# Mutations in a helical minibinder against ArdA

A tyrosine on a short helix marks one edge of a site on ArdA, an antirestriction protein from Bacteroidaceae. Beside it runs a loop bearing a leucine, and beyond lie strands that mix aromatic and acidic side chains.

The target sequence, which may be one domain of the protein, is: MEAKVLSEAKVYVGTYGKYNNGSLSGAWLDLSDYSDKEEFYEACRELHKDEEDAEYMFQDWENVPEGLIGESWISENFFTLRDAVEDLDDTEQEAFFVWCNYKSHD

The starting design, a 93-residue minibinder, is: QSVEELRKEVIRLIRKAKHIDINDSEEIKSFKKELIRLHKQLMSAIREFRRKNPKDPYYRYDPDYQLLRYLARLVQELYSKFERYEEELEKRQ

Structure prediction before any mutation:
């Protein structure tokens, strides 16, 4: 099961500039705090406001279905999926995520 | 490097961390460089797992993959701790 854990989804956000220059500076951002991808990237910009043209590096993540995130991108579909399941009870969410993980490579 | 070699290196750095003089800026900076070097090695190993089957999520259940992620998180947390020590030291000067 992973239905309840969508609300616990989080991403460690650094930048390639900092990483390549020997810095792991960054923070975990909780995806539940953002209504959509645009709000999430605005938080990334604020986190790394010391860089004018930061290239964000998602160095690790938790509770994001596979295929909806990579090292340098996150899919709008994560936010759509989260919104779609938010009114389901725990049992319905668990059933939904078992099915989604079985088919999640797409 | 093998996953076991990487695990041993993380443990070595965790033990070494206990002996770093947090009032010595040069020791902190040197240790942070060791942490970054190891983190890059861990990330390279993690990327290799992700590349093997880019559309197949089952690699995420591999115990070695999960161990590598855990080790990278420990190193990142240790780096953050020493970054805070460095900041605190600068405030006292």
């Amino acid at each position: 099961m992973e239905a309840k854990v969508l609300s616990e989804a989080k991403v460690y956000v650094g930048t390639y500039g900092k990483y390549n220059n020997g810095s792991l500076s960054g923070a975990w951002l909780d995806l539940s705090d953002y209504s959509d991808k645009e709000e999430f990237y605005e938080a990334c910009r604020e986190l790394h406001k010391d860089e004018e043209d930061a290239e964000y590096m998602f160095q690790d993540w938790e509770n994001v279905p596979e295929g909806l995130i990579g090292e340098s991108w996150i899919s709008e579909n994560f936010f759509t999926l989260r919104d779609a399941v938010e009114d389901l009870d725990d049992t319905e969410q668990e059933a939904f995520f078992v099915w989604c993980n079985y088919k999640s490579h797409d | 490097q093998s996953v076991e070699e990487l695990r041993k290196e993380v443990i070595r750095l965790i033990r070494k961390a206990k002996h770093i003089d947090i009032n010595d800026s040069e020791e902190i900076k040197s240790f942070k460089k060791e942490l970054i070097r190891l983190h890059k090695q861990l990330m390279s190993a993690i990327r290799e797992f992700r590349r093997k089957n880019p559309k197949d999520p089952y690699y995420r259940y591999d115990p070695d993959y999960q161990l590598l992620r855990y080790l990278a998180r420990l190193v990142q947390e240790l780096y953050s701790k020493f970054e805070r020590y460095e900041e605190e030291l600068e405030k006292r000067q």

Helix 2 of the binder meets that tyrosine, Y19, and reaches along to the target's Q59 and E71. Helix 3 faces the target's Y12, the loop around L24 and the acidic D60 and E62, while the binder's connecting loop lies near the target's E66. Each mutant is made from the running best, initially this design, and compared with it. All structures and binding outcomes here are computational estimates, and none has been measured.

## M43S

M43S, in helix 2, is predicted to diminish binding greatly. The methionine rests against the target's Q59, whereas the serine mutant cannot be placed reliably on the target. Serine is short and polar, so it probably leaves empty a space that a long side chain fills.

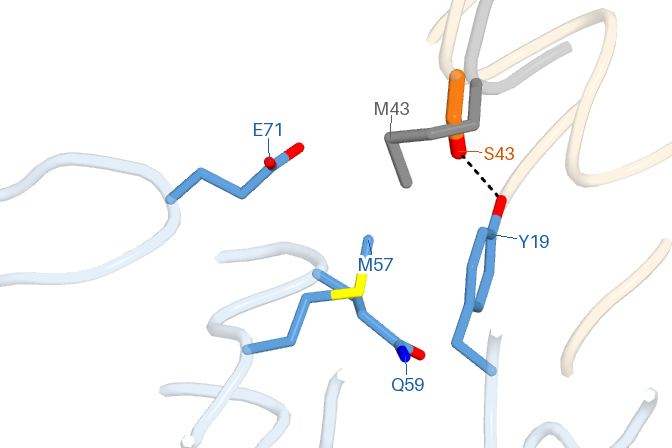
M43S is shown with the old side chain in gray, the new one in orange and target residues Y19, M57, Q59 and E71 in blue. These views use one predicted model apiece and draw its polar contacts as dashes; the discussion ignores those that don't recur across predictions.

## R50H

R50H, further along helix 2, is predicted to be tolerated, with little change in binding. Arginine lies against the target's W61, while the shorter histidine finds no lasting partner. Other contacts lapse too, including the binder's Y59 hydrogen bond to target E66, so these appear individually dispensable. The starting design remains the running best.

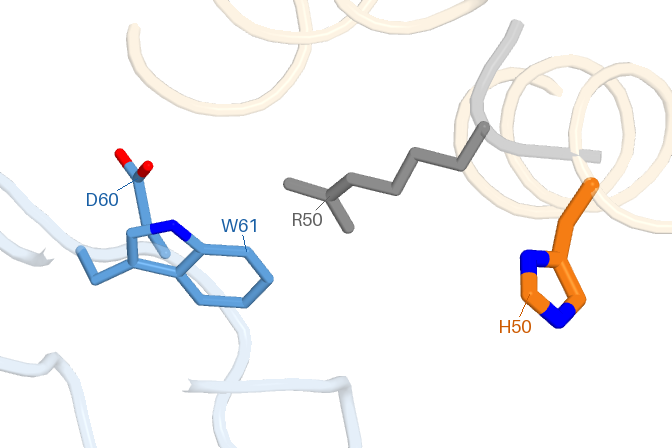
R50H is shown with target residues D60 and W61.

## K40V, R50E, P57A and E83Q

With K40V, R50E, P57A and E83Q together, computed binding goes down sharply. The original residues touch the target at Y19, W61, E66 and H105, and S25, respectively, but the mutant has no dependable bound arrangement. Shortening residue 40 or bringing a glutamate near the target's acidic strand could be responsible, though no mutation is isolated.

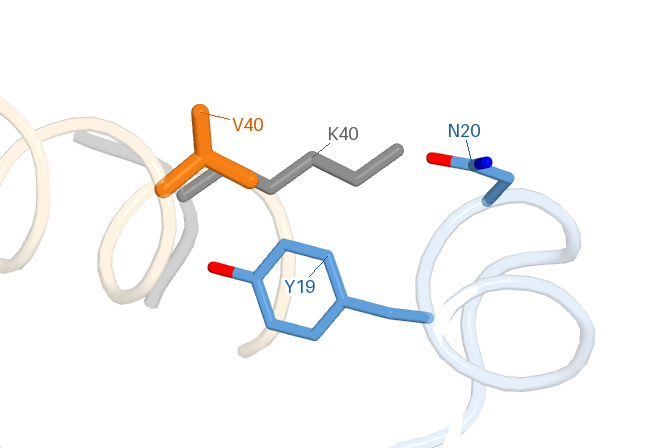
K40V is shown with target residues Y19 and N20.

## Y79W

Y79W, in helix 3, is predicted to boost binding greatly. Tyrosine covers the target's S23 and L24; tryptophan extends that coverage to S25, and the binder's Q76 now also touches L24. The broader ring probably buries more of this loop, outweighing the loss of polar contacts from the binder's R73 and E83. This mutant becomes the running best.

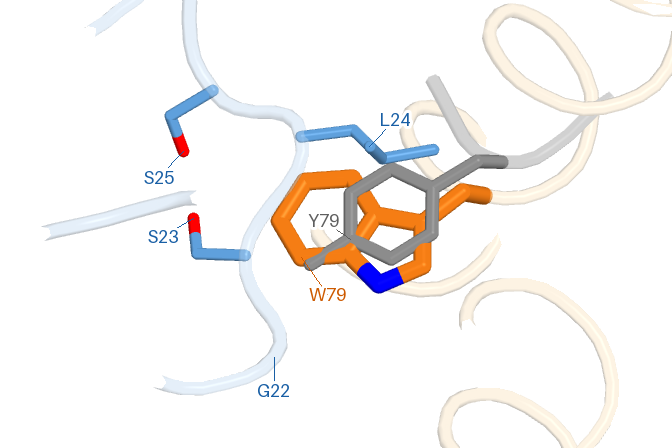
Y79W is shown with target residues G22, S23, L24 and S25.

## W79S

Placing serine at the same position, W79S, gives a far poorer predicted binder. Of the target's S23, L24 and S25, only L24 stays in contact. The binder also shifts, losing a salt bridge between its R50 and target D60. Serine, tyrosine and tryptophan together suggest that this loop favors a large aromatic surface.

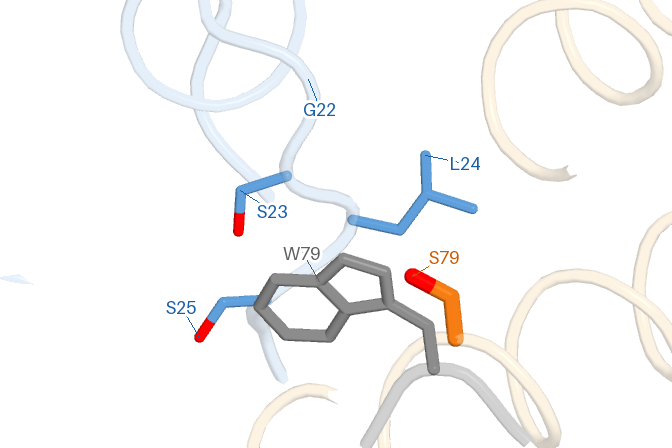
W79S is shown with target residues G22, S23, L24 and S25.

## I36R, R50E, P54A and Y59W

The combination of I36R, R50E, P54A and Y59W comes out far behind in the prediction. In helix 2, R36 keeps contact with target G22 and L24 but trades packing on Y19 for a hydrogen bond to its backbone. E50 gives up arginine's contacts with target D60 and W61, and the binder's A54 and W59 no longer reach target E66. Repulsion between E50 and the acidic target is one possible cause among several.

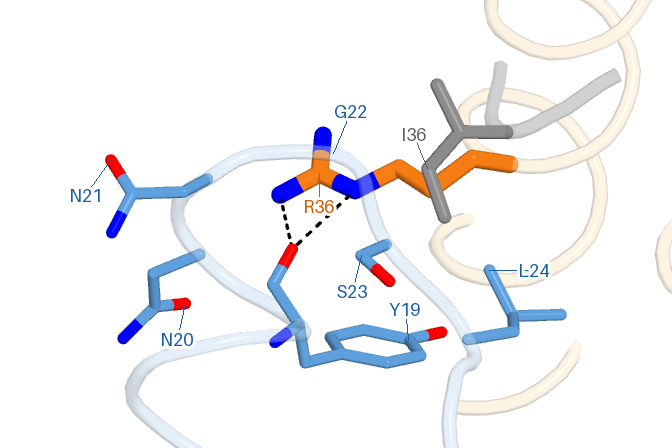
I36R is shown with target residues Y19 through L24.

## H39N

H39N, in helix 2, is predicted to be severely damaging. Histidine hydrogen-bonds to the target's Y19 and nestles against both Y19 and L24; with asparagine, no credible complex emerges. Asparagine can also form hydrogen bonds, so the ring's shape and reach probably matter as much as its polarity.

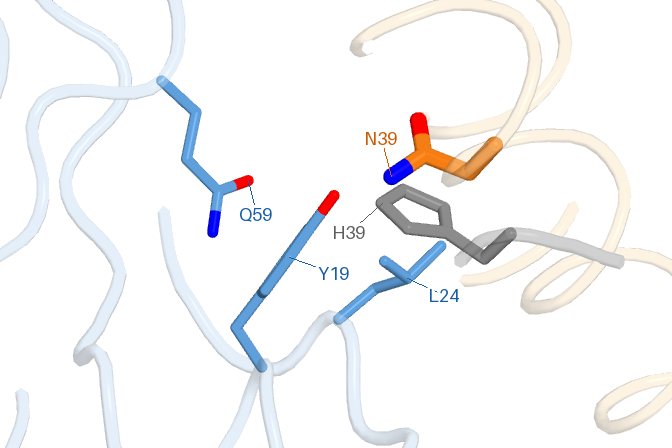
H39N is shown with target residues Y19, L24 and Q59.

## R50V, Y59F, R60G and R69E

Computed binding falls steeply with R50V, Y59F, R60G and R69E, and the binder's placement becomes uncertain. In helix 3, R69 forms salt bridges with target D60 and E62 and hydrogen-bonds to the W61 backbone, so a glutamate there would face like charges. The mutant also removes two other arginines and the hydroxyl that bonds to target E66, leaving the cause unresolved.

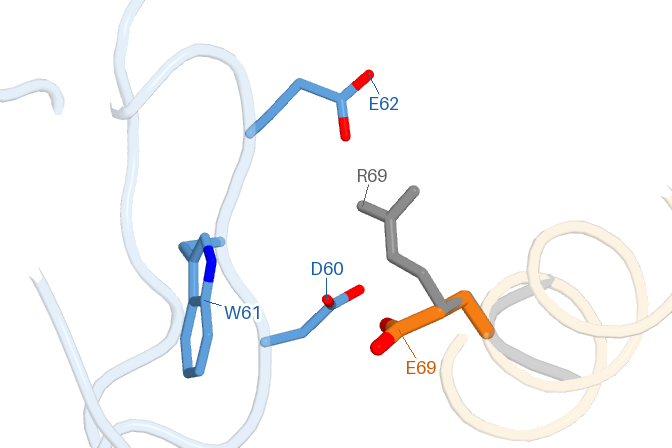
R69E is shown with target residues D60, W61 and E62, the mutant being laid onto the earlier design's pose.

## V75W

V75W, in helix 3, makes a much poorer predicted binder. Valine only grazes the target's L24, and the tryptophan mutant yields no well-defined complex. There is probably too little room here for a large ring, although position 79, one helical turn away, accommodates one.

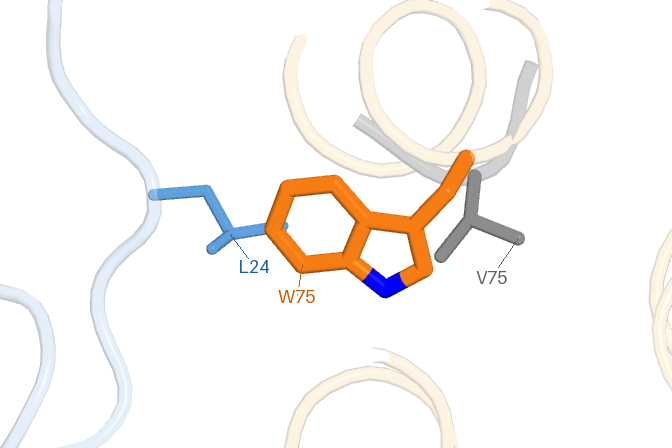
V75W is shown with target residue L24, the mutant being laid onto the earlier design's pose.

## R15E, I36V, M43K and Q76R

Together, R15E, I36V, M43K and Q76R leave computed binding about level. K43 keeps methionine's contact with target Q59, adding a hydrogen bond to its backbone and a salt bridge to E71, consistent with a preference for length here. However, V36 loses target Y19, R76 loses glutamine's hydrogen bond to target Y12, and the binder's H39 loses its backbone hydrogen bond with Y19. Residue 15, in helix 1, lies outside the interface. Gains and losses may cancel, and the running best is unchanged.

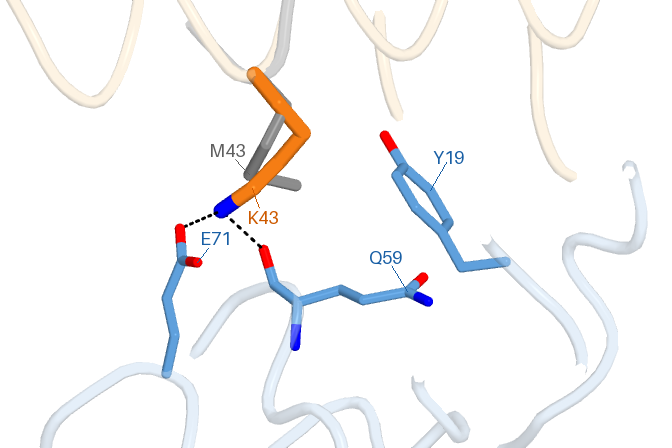
M43K is shown with target residues Y19, Q59 and E71, the old binder being laid onto the new pose.

## K40A, R50K, R60E and R69K

The mutant carrying K40A, R50K, R60E and R69K is predicted to bind far more weakly. A40 still meets target Y19, but the binder shifts and both new lysines merely brush the target, losing the arginines' salt bridges to D60. The binder's E60 pairs with target K4 but sits near the like-charged E66. Positive charge alone may be insufficient at 50 and 69, where arginine offers more reach and hydrogen bonding, though neither replacement is tested alone.

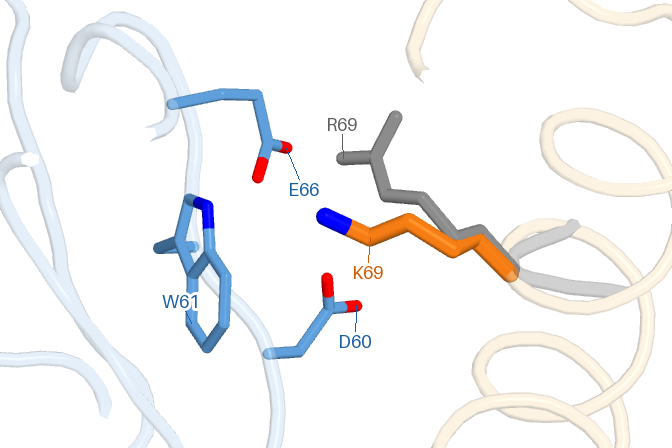
R69K is shown with target residues D60, W61 and E66, the old binder being laid onto the new pose.

## Q76Y

Q76Y, in helix 3, is predicted to diminish binding. Tyrosine retains packing on the target's Y12 and L24 but loses the hydrogen bond to Y12, while the binder's I36 slips off target Y19. Arginine also lacks that bond in an earlier, tolerated mutant, so the rigid ring's fit may be the larger problem. New salt bridges from the binder's R73 do not compensate.

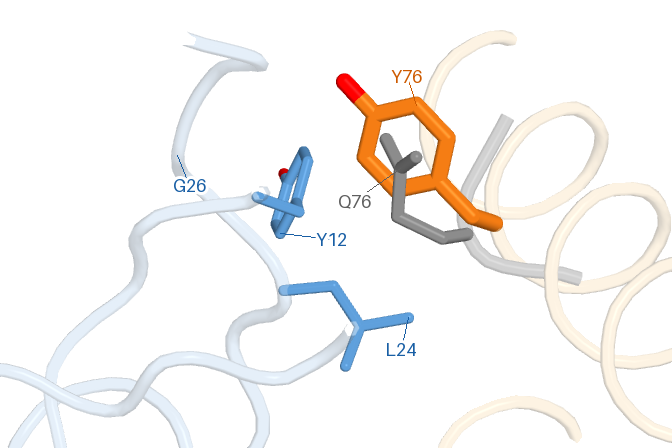
Q76Y is shown with target residues Y12, L24 and G26.

## K40R, Y59L, Q76R and S80L

K40R, Y59L, Q76R and S80L are jointly predicted to be advantageous. R40 keeps lysine's packing on target Y19 and adds hydrogen bonds to the backbone of Y19 and N20, plausibly securing the end of that helix. R76 lies against target Y12 and L24, L80 lightly touches the same area, and the binder's R73 gains salt bridges to target D60 and E62. Meanwhile, L59 relinquishes target E66 and the binder's W79 loses target S25. No single mutation can be credited, and all four enter the running best.

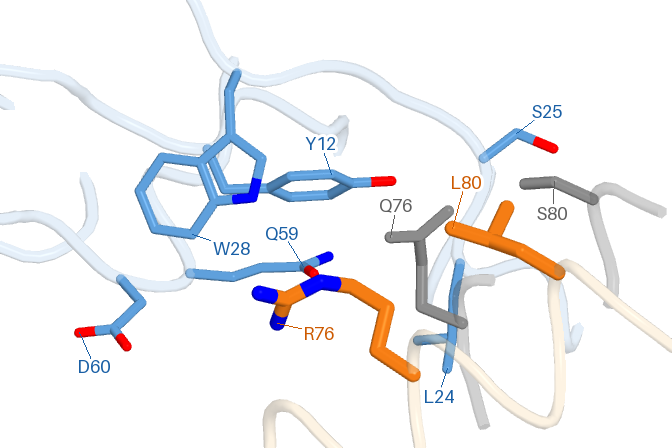
Q76R and S80L are shown with target residues Y12, L24, S25, W28, Q59 and D60.

## R60Y, Y61F, R76F and L80F

Computed binding goes down markedly with R60Y, Y61F, R76F and L80F. In helix 3, F76 extends its packing to target W28 and Q59, and F80 rests on target Y12. In the binder's loop, Y60 and F61 lose the salt bridge and hydrogen bond their predecessors make with target E2. The added aromatic contact may not repay the lost positive charge, or the ring at 76 may again fit poorly.

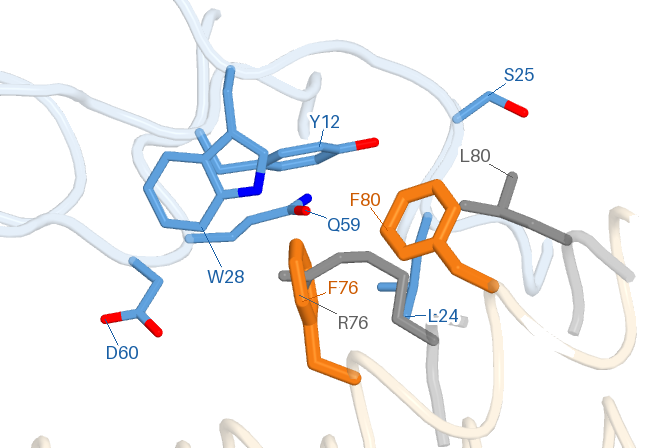
R76F and L80F are shown with target residues Y12, L24, S25, W28, Q59 and D60.

## H39S, Y58S, Y61R and W79T

H39S, Y58S, Y61R and W79T together come out far behind in the prediction. S39 scarcely reaches target Y19 and L24, and T79 keeps L24 but loses S23. In the binder's loop, R61 drops the hydrogen bond to target E2, while residue 58 makes no persistent contact in either form. The earlier single mutants point to the missing rings at 39 and 79 as the likeliest causes.

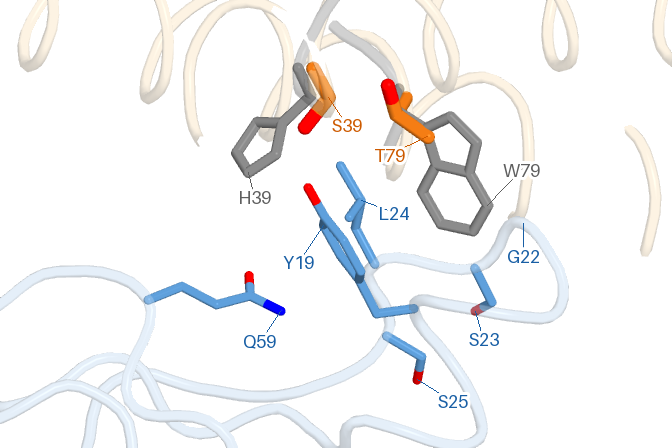
H39S and W79T are shown with target residues Y19, G22, S23, L24, S25 and Q59.

## R15E, F31L, I36V and K55G

R15E, F31L, I36V and K55G produce a better predicted binder. V36 keeps only target G22, giving up Y19 and L24. Residues 15 and 31, in helices 1 and 2, stay clear of the target, and loop residue 55 only skims it before and after. These contacts do not explain the gain, which might arise within the binder's own fold. All four mutations are carried into the running best.

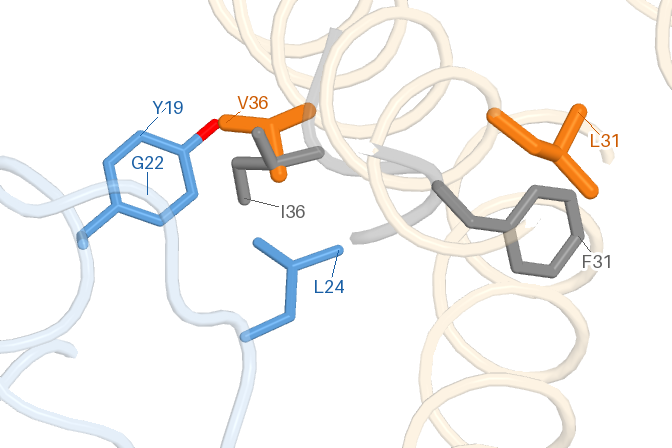
I36V and F31L are shown with target residues Y19, G22 and L24.

## Y61L

Y61L, in the binder's loop, is predicted to be tolerated, leaving binding essentially unchanged. In this background neither tyrosine nor leucine holds a stable contact with the target, which probably explains the indifference. The running best retains tyrosine.

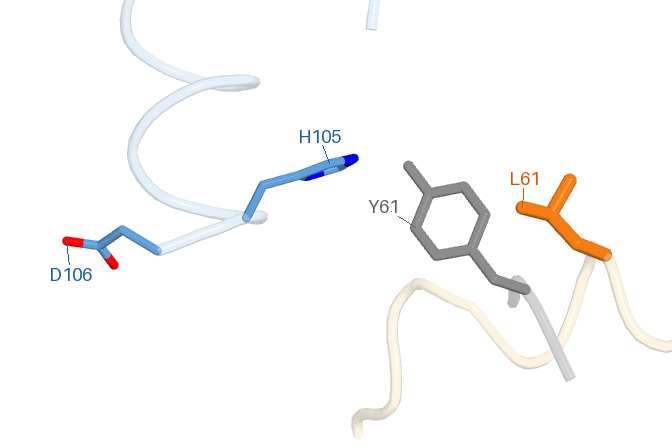
Y61L is shown with target residues H105 and D106.

## What the predictions favor against ArdA

The best design overall carries R15E, F31L, I36V, K40R, K55G, Y59L, Q76R, Y79W and S80L. It is a far better predicted binder than the start, with a confidently modelled interface.

Its sequence is: QSVEELRKEVIRLIEKAKHIDINDSEEIKSLKKELVRLHRQLMSAIREFRRKNPGDPYLRYDPDYQLLRYLARLVRELWLKFERYEEELEKRQ

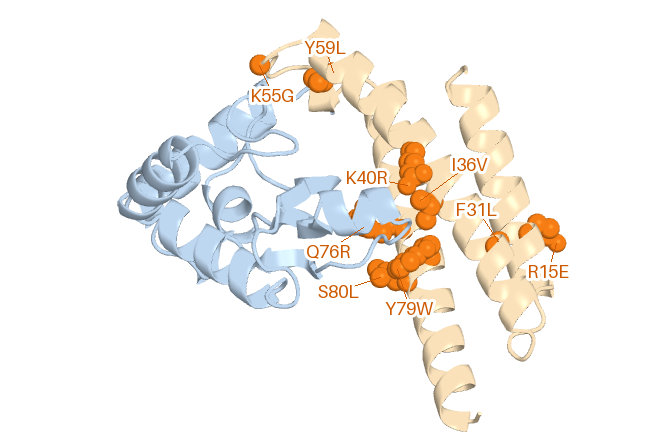
The final complex shows the target in pale blue, the binder in pale orange and side chains that differ from the start as orange spheres.

The clearest predicted preferences concern the target's Y19 and the loop around L24. Single mutants favor histidine at binder position 39, bridging those residues, and tryptophan at 79, covering the loop. They also favor a long side chain at 43, although methionine makes no steady target contact in the final model.

Evidence for the arginines comes mainly from combined mutations and is less certain. The binder's R40 engages the backbone of target Y19 and N20, and its flexible R76 lies along Y12 and L24. Its R69 and R73 complement the acidic target strand at D60 and E62, while its unmutated R47 pairs with target E71. Binder positions 50 and 61 accept some substitution, and the hydrogen bond from 59 appears expendable.

The predictions disfavor small polar residues at binder positions 39, 43 and 79, a bulky ring at 75 and an aromatic at 76. More tentatively, they disfavor glutamate at 50 or 69, where the binder faces the target's own negative charge.